# Editing a minibinder against a Janibacter protein

The target is the tetracyclin repressor-like C-terminal group 31 domain-containing protein from Janibacter.

Target sequence: MTTTHITAAGGSALSPRMRQIVDAGIEVVARGGLRGLTHRAVDAEAGLPPGSTSSYLRTRLALTVAVSERVMSIFDESVSGLAHRLDARPLTDEQVVGEVIELFASWLRRPALLLTRQELAAEANRHPEVARVVCPARDATEELIAAMLERLGAPEPEVRARAVLAAGEGVLSAAMSYPEDIRGDYARTVMRTIVEAFATTERSLRAV

Starting binder sequence: MDVDKVFEELKKKYPEDAVEFMRELHPEFDPDDDELFEENYITYKDFLRYKGYSEKTVQELLEIMRALYEAKK

Folding the sequences together gives this model.
Amino acid sequence: MTTTHITAAGGSALSPRMRQIVDAGIEVVARGGLRGLTHRAVDAEAGLPPGSTSSYLRTRLALTVAVSERVMSIFDESVSGLAHRLDARPLTDEQVVGEVIELFASWLRRPALLLTRQELAAEANRHPEVARVVCPARDATEELIAAMLERLGAPEPEVRARAVLAAGEGVLSAAMSYPEDIRGDYARTVMRTIVEAFATTERSLRAV
Amino acid sequence: MDVDKVFEELKKKYPEDAVEFMRELHPEFDPDDDELFEENYITYKDFLRYKGYSEKTVQELLEIMRALYEAKK
Repeated sequence: MTTTHITAAGGSALSPRMRQIVDAGIEVVARGGLRGLTHRAVDAEAGLPPGSTSSYLRTRLALTVAVSERVMSIFDESVSGLAHRLDARPLTDEQVVGEVIELFASWLRRPALLLTRQELAAEANRHPEVARVVCPARDATEELIAAMLERLGAPEPEVRARAVLAAGEGVLSAAMSYPEDIRGDYARTVMRTIVEAFATTERSLRAV
Repeated sequence: MDVDKVFEELKKKYPEDAVEFMRELHPEFDPDDDELFEENYITYKDFLRYKGYSEKTVQELLEIMRALYEAKK
């Protein structure tokens, strides 16, 4: 079990209808960007009568925040799943690195989710309510990477984890520009290079 | 015009939930963005019909919504 907002016990189960609505919102954003995220578009995507979404999520901001929460909960479930697997088995350092790299690669198998997260992150600067969800003070993926780097003996594991996560987000963005059959290998190769560089560099990164 | 007073008066005639939804949308009435207004208008109309309000109530509230938008211009 990872920390606070990503534990299964800390999350509220969505009703089937609410789940249907926010999952449709992910598809709408993935295809047409945040500009396309309207109540009517979500109703149509979900196969619901016009007015259905607004009876649950009244404003466009409320809809956007609910979609953001759904996106982040799905990513956080991936991180929790990995954290549980790492705790359940005695793994070598190389196996732990491989599992973290595969976590990033696994997100390419959910392109609508990944694209929607990217759209939300880009808009977060203009929407503090969205930013609180997609740019949390405590990022579960960052914490998992920091734990891996600390295990490997890297100096400044928190700062380095922040760098690895930022670079990893760039790797995923670049990977989406490649054909589907090479995205995973691209992401694994580049992520391994990044992780190994930060795991093995002895110099401090604090000079800023 | 005191917009909060307008909404309080509307609650005397119309369903409270419908009036409060209009109040929640009102800050998004941007006189320079007619497209945003029309999107919110459609969302509000669909909501009112989905809730089953009479067409008389729906049309009256839509006229009020548009009047408030025009007043910001």

Every structure and outcome here is a computed prediction, and nothing was measured.

(1) D46R and Y50E, both in the binder's helix 3, are together predicted to diminish binding greatly relative to the starting design, which remains the running best. There, binder Asp46 forms a salt bridge with target Arg40 and touches target Pro50, while binder Tyr50 lies over target Gly51, Ser52 and Ser55. The mutant cannot be placed reliably on the target. An arginine facing Arg40 would plausibly be repelled, but the two edits cannot be judged separately.

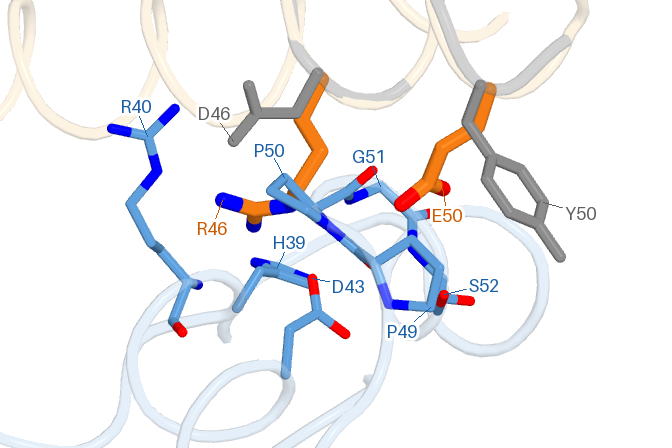
D46R and Y50E overlaid on the earlier pose near target Arg40, Pro50 and Gly51, with old side chains gray, new ones orange and target residues blue. Only one of the repeated predictions is pictured each time, with dashes for its possible hydrogen bonds; the text follows the consensus of the predictions, so the two can differ.

(2) With D17W, in helix 2, predicted affinity falls sharply. Binder Asp17 holds target Arg58 through a salt bridge and a hydrogen bond to its backbone. Tryptophan is bulky and uncharged, so the lost charge pair is a likely cause, although the mutant gives no dependable complex to inspect.

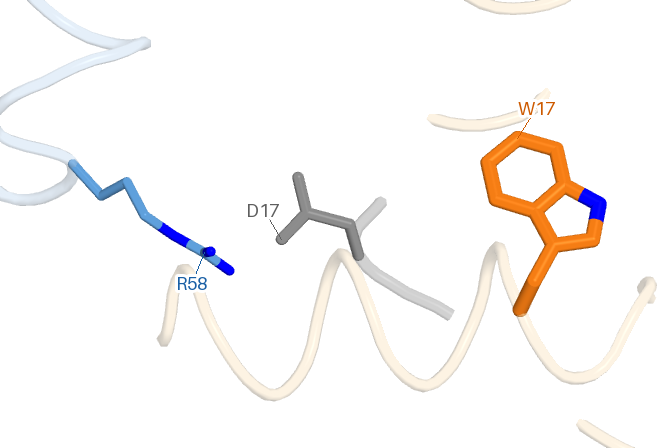
D17W overlaid on the earlier pose beside target Arg58.

(3) Y50F is predicted to be deleterious. Phenylalanine keeps the ring that covered target Gly51, Ser52 and Ser55 and lacks only the hydroxyl, yet the binder's placement becomes uncertain. This suggests that a polar tip matters against these small, partly polar residues.

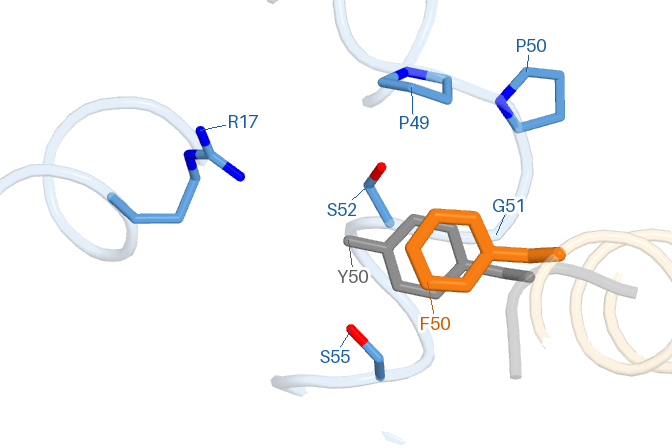
Y50F with target Pro49, Pro50, Gly51, Ser52 and Ser55.

(4) Predicted affinity is much lower with Y50S, and no clear binding mode emerges. Serine has a hydroxyl, but is probably too short to reach the target surface that tyrosine covered.

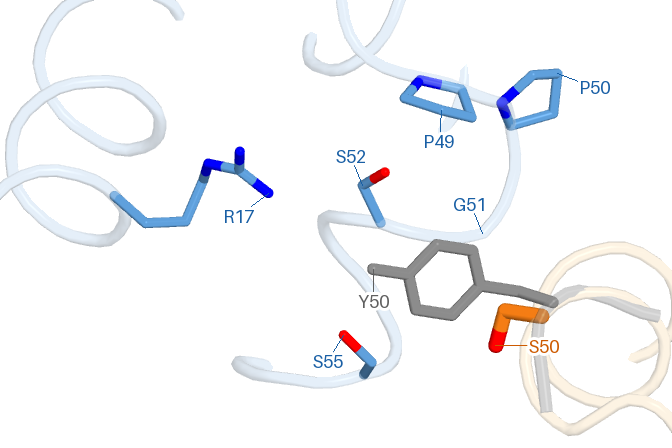
Y50S superimposed on the earlier pose near target Gly51, Ser52 and Ser55.

(5) D46T is predicted to be strongly deleterious. Threonine can form hydrogen bonds but cannot replace the salt bridge to target Arg40. The mutant has no trustworthy pose, so a need for negative charge remains an inference.

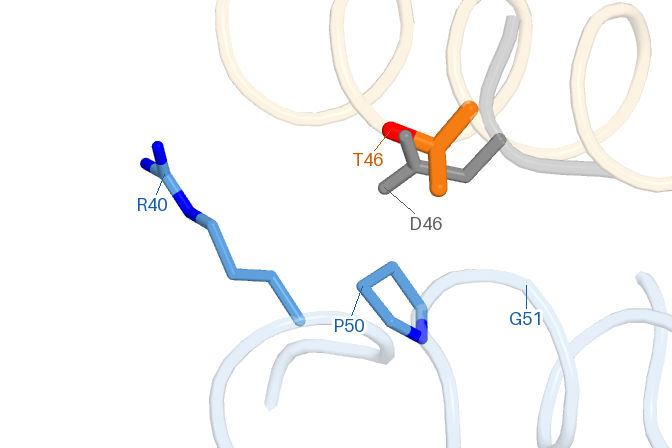
D46T with target Arg40, Pro50 and Gly51.

(6) When D46I and Y50L are combined, predicted affinity falls steeply. Plain hydrocarbon replaces both the carboxylate facing target Arg40 and the phenol near the target's serines, and the docking becomes unreliable. Either loss of polarity could be responsible.

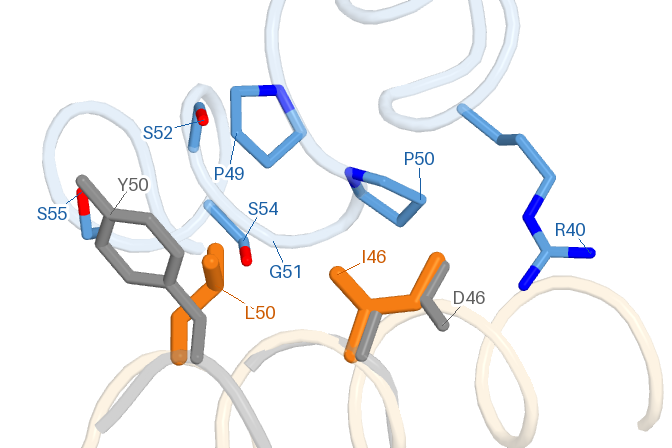
D46I and Y50L overlaid on the earlier pose near target Arg40, Gly51 and Ser55.

(7) D46L is predicted to diminish binding severely, again leaving the complex poorly defined. Leucine might seem a fair neighbour for target Pro50, but it offers nothing to the charged end of target Arg40, which may matter more.

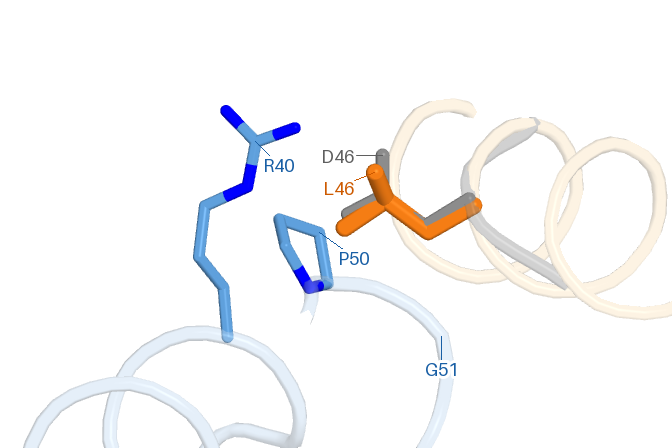
D46L superimposed on the earlier pose beside target Arg40, Pro50 and Gly51.

(8) With L25K in helix 2 and K51R in helix 3, predicted affinity is lower. Binder Leu25 only grazed target Thr59, whereas Lys25 hydrogen-bonds to the backbone of target Arg58. Binder Lys51 brushed target Ser55, and Arg51 makes no lasting contact. Binder Glu28 also gains a hydrogen bond to the backbone of target Arg60. These contacts do not explain the decline: added hydrogen bonds need not make a better design.

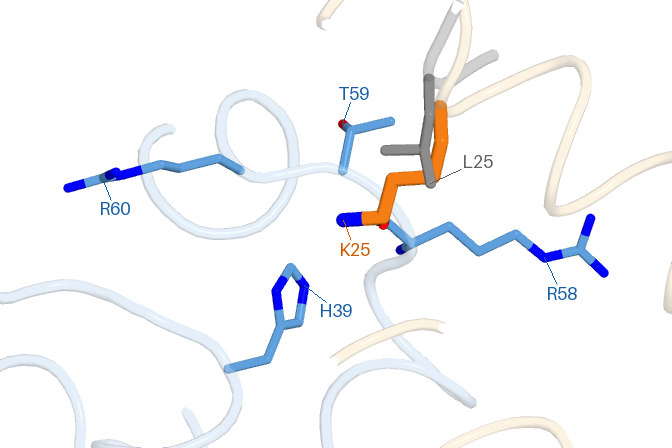
L25K with target His39, Arg58, Thr59 and Arg60.

(9) D46S is predicted to be highly deleterious, and the binder finds no settled position. Serine, threonine and leucine differ in size and polarity but fare alike, which points to the carboxylate they all lack opposite target Arg40.

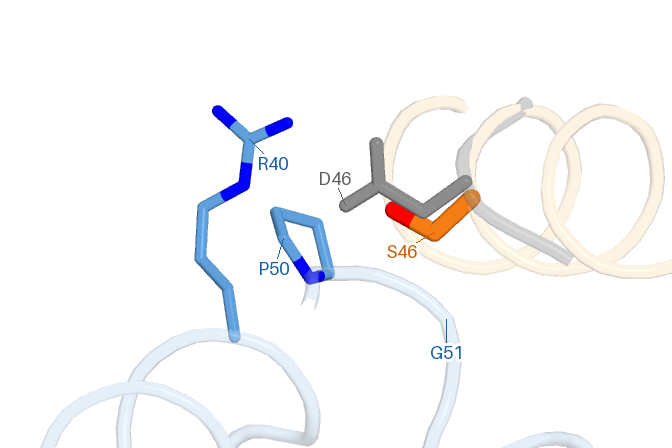
D46S overlaid on the earlier pose beside target Arg40, Pro50 and Gly51.

(10) L25Q with Y50Q is predicted to be neutral, and neither edit is kept. Binder Gln25 hydrogen-bonds to the backbone of target Arg58, while binder Gln50 still touches target Gly51 and hydrogen-bonds to target Ser55. Binder Glu28 bonds to the backbone of target Arg60 and Leu61, and binder Leu36 meets Arg60. In exchange, binder Phe47 leaves Ser55 and binder Asp46 loses its salt bridge, so that bridge can apparently be offset while the aspartate itself remains. Glutamine's reach and polar end may let it stand in for tyrosine.

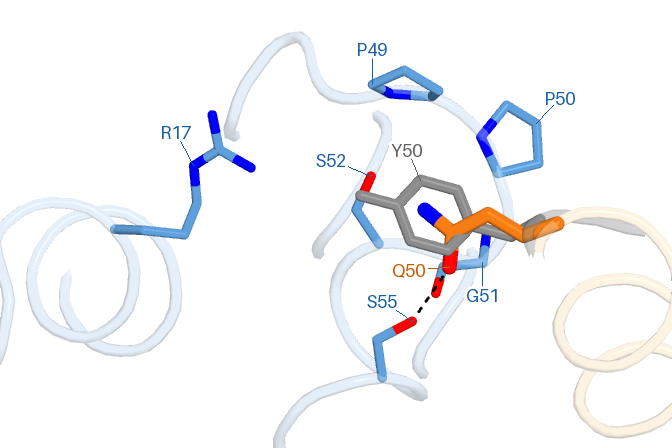
Y50Q with target Pro50, Gly51, Ser52 and Ser55.

(11) E39S, in helix 3, together with Y50Q leaves predicted affinity about level, so the starting design is still the running best. Binder Glu39 touched target Thr38 and formed a salt bridge with target Arg60, whereas Ser39 only hydrogen-bonds to Arg60. Binder Gln50 touches just target Gly51, and binder Phe47 again loses target Ser55. New salt bridges from binder Asp33 and Glu35 to target Arg35, plus a hydrogen bond from binder Glu28 to the Arg60 backbone, may balance these losses.

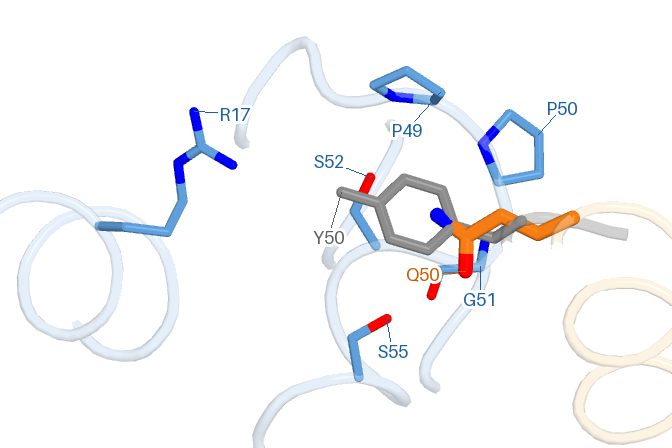
Y50Q near target Pro49, Gly51, Ser52 and Ser55.

(12) F21H, in helix 2, is predicted to boost binding greatly, and this mutant becomes the running best. Like phenylalanine, binder His21 rests against target Ser54 and Arg58, but it adds a hydrogen bond to the Arg58 backbone. Nearby, binder Glu24 now leans on Arg58 and binder Leu25 settles against target Thr59. Histidine probably suits the site because it keeps a flat ring while giving a backbone group a polar partner.

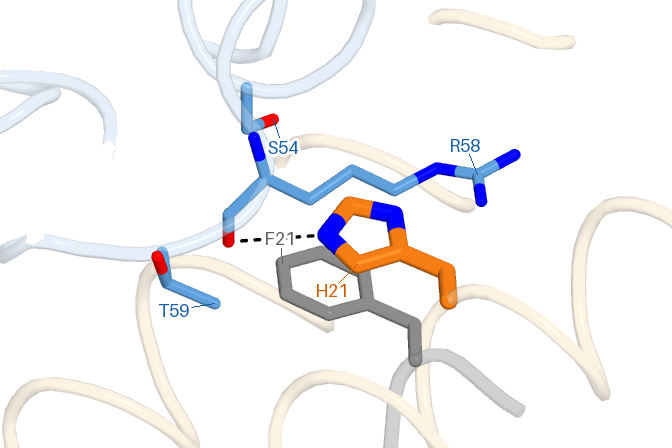
F21H with target Ser54, Arg58 and Thr59.

(13) With P27E in helix 2 and T43S in helix 3, predicted affinity rises, and both edits are carried forward. Binder Thr43 lay against target His39, and Ser43 keeps that contact while adding a hydrogen bond to it. Losing the methyl group may free the hydroxyl to turn toward the histidine. Binder position 27 has no stable target contact before or after, but removing a proline could steady the helix, so either edit may contribute.

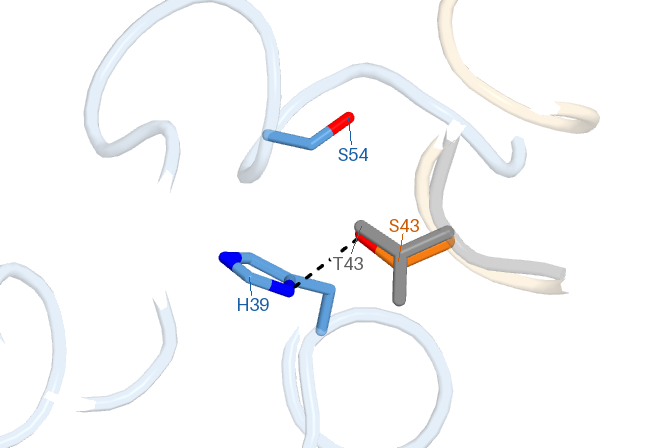
T43S with target His39 and Ser54.

(14) L25F with E39Q is predicted to diminish binding, and both are dropped. Binder Leu25 sat against target Thr59, whereas Phe25 meets target His39. Binder Gln39 touches target Thr38 and trades the salt bridge with target Arg60 for a hydrogen bond, while binder His21 gains a hydrogen bond to target Ser54. The larger ring or the lost charge could be at fault, although the charge was also removed in mutant 11 without a net penalty.

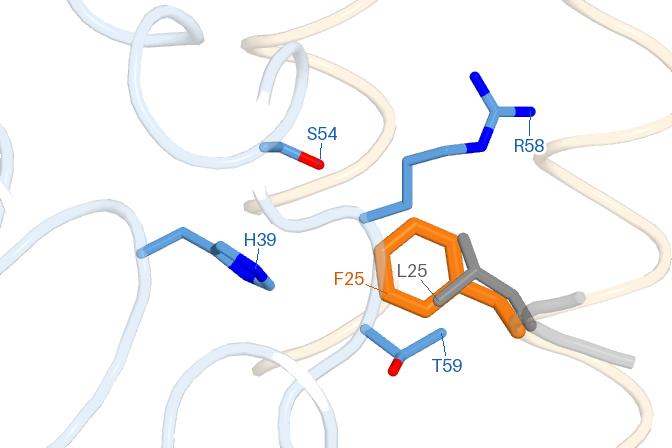
L25F with target His39, Ser54, Arg58 and Thr59.

(15) With F29D in a loop and K45E in helix 3, predicted affinity is higher, and both join the running best. Neither position contacts the target consistently, before or after, and the only gain is that binder Glu28 nestles against target Arg60. Direct contacts therefore explain little. Both edits make the binder more negative, which may suit this arginine-rich site.

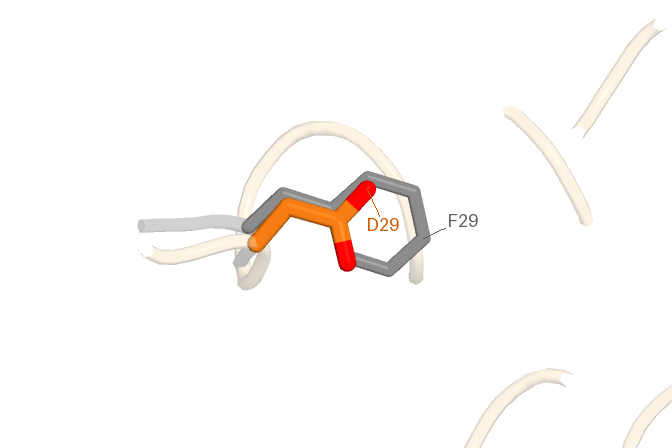
F29D, with no target residue near enough to be drawn.

(16) E24Y, in helix 2, with S43T is predicted to be strongly deleterious, and the running best stands. Binder Tyr24 still touches target Arg58 and reaches target Thr4, but gives up glutamate's salt bridge to Arg58. Binder Thr43 stays against target His39 without the hydrogen bond. Each edit removes a polar interaction, and their shares of the loss are unknown.

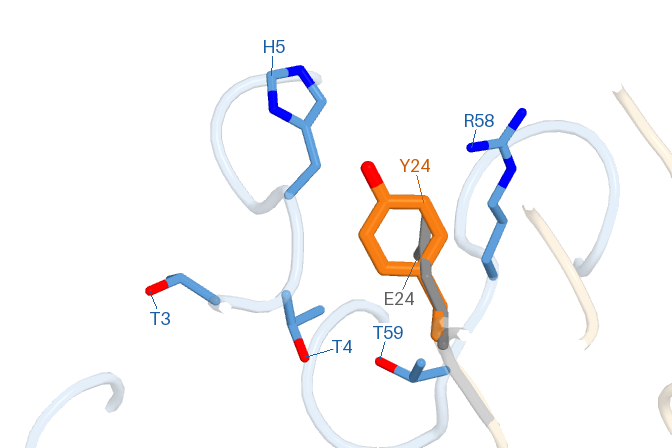
E24Y with target Thr4, Arg58 and Thr59.

(17) With H21F and S43T, which restore two starting residues, predicted affinity falls sharply, and neither is kept. Both side chains retain their packing, but the hydrogen bonds to the target's Arg58 backbone and His39 disappear. Binder Glu24, Leu25 and Glu28 also lose their packing against target Arg58, Thr59 and Arg60, respectively. This agrees with the value of histidine in mutant 12, though it does not isolate the serine.

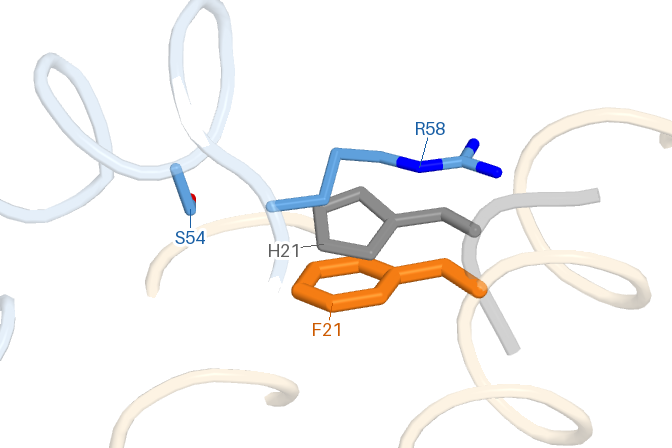
H21F with target Ser54 and Arg58.

The overall best design is mutant 15, which carries F21H, P27E, F29D, T43S and K45E. Its predicted affinity is much higher than the starting design's, and its interface is modelled with confidence.

Final binder sequence: MDVDKVFEELKKKYPEDAVEHMRELHEEDDPDDDELFEENYISYEDFLRYKGYSEKTVQELLEIMRALYEAKK

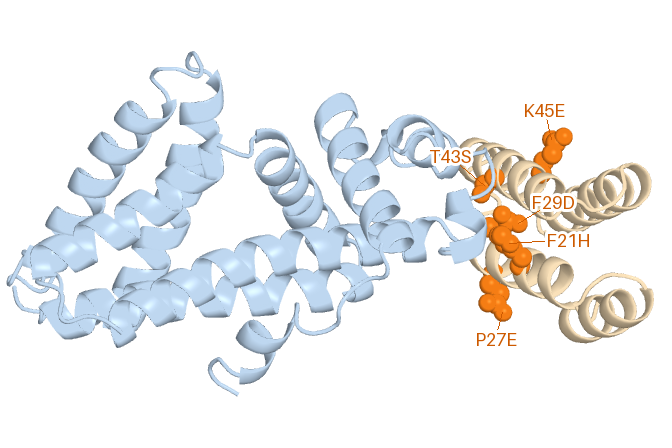
The whole final complex, with the target pale blue, the binder pale orange and the side chains that differ from the start as orange spheres.

The predictions favor a binder that meets this target's arginines with acidic side chains: Asp17 and Glu24 opposite target Arg58, and Asp46 opposite target Arg40. They also favor a ring that can hydrogen-bond at binder position 21, where histidine gives the only gain traced to a single edit. Further along helix 2, binder Leu25 rests on target Thr59, and binder Glu28 bonds to the backbone of target Arg60 and Leu61.

On helix 3, the predictions favor a long, uncharged side chain with a polar tip at position 50, such as tyrosine, with glutamine tolerated alongside other edits. Binder Ile42, against target Arg40, and binder Phe47, against target Ser54 and Ser55, supply packing but were never varied. A small hydroxyl side chain at binder position 43, facing target His39, and extra negative charge outside the contact surface also appear helpful, though that evidence comes only from paired edits.

The predictions argue against replacing binder Asp46, putting tryptophan at position 17, or cutting binder Tyr50 down to phenylalanine or serine. They more tentatively disfavor aromatic rings at binder positions 24 and 25, which were tried only in combination with other edits.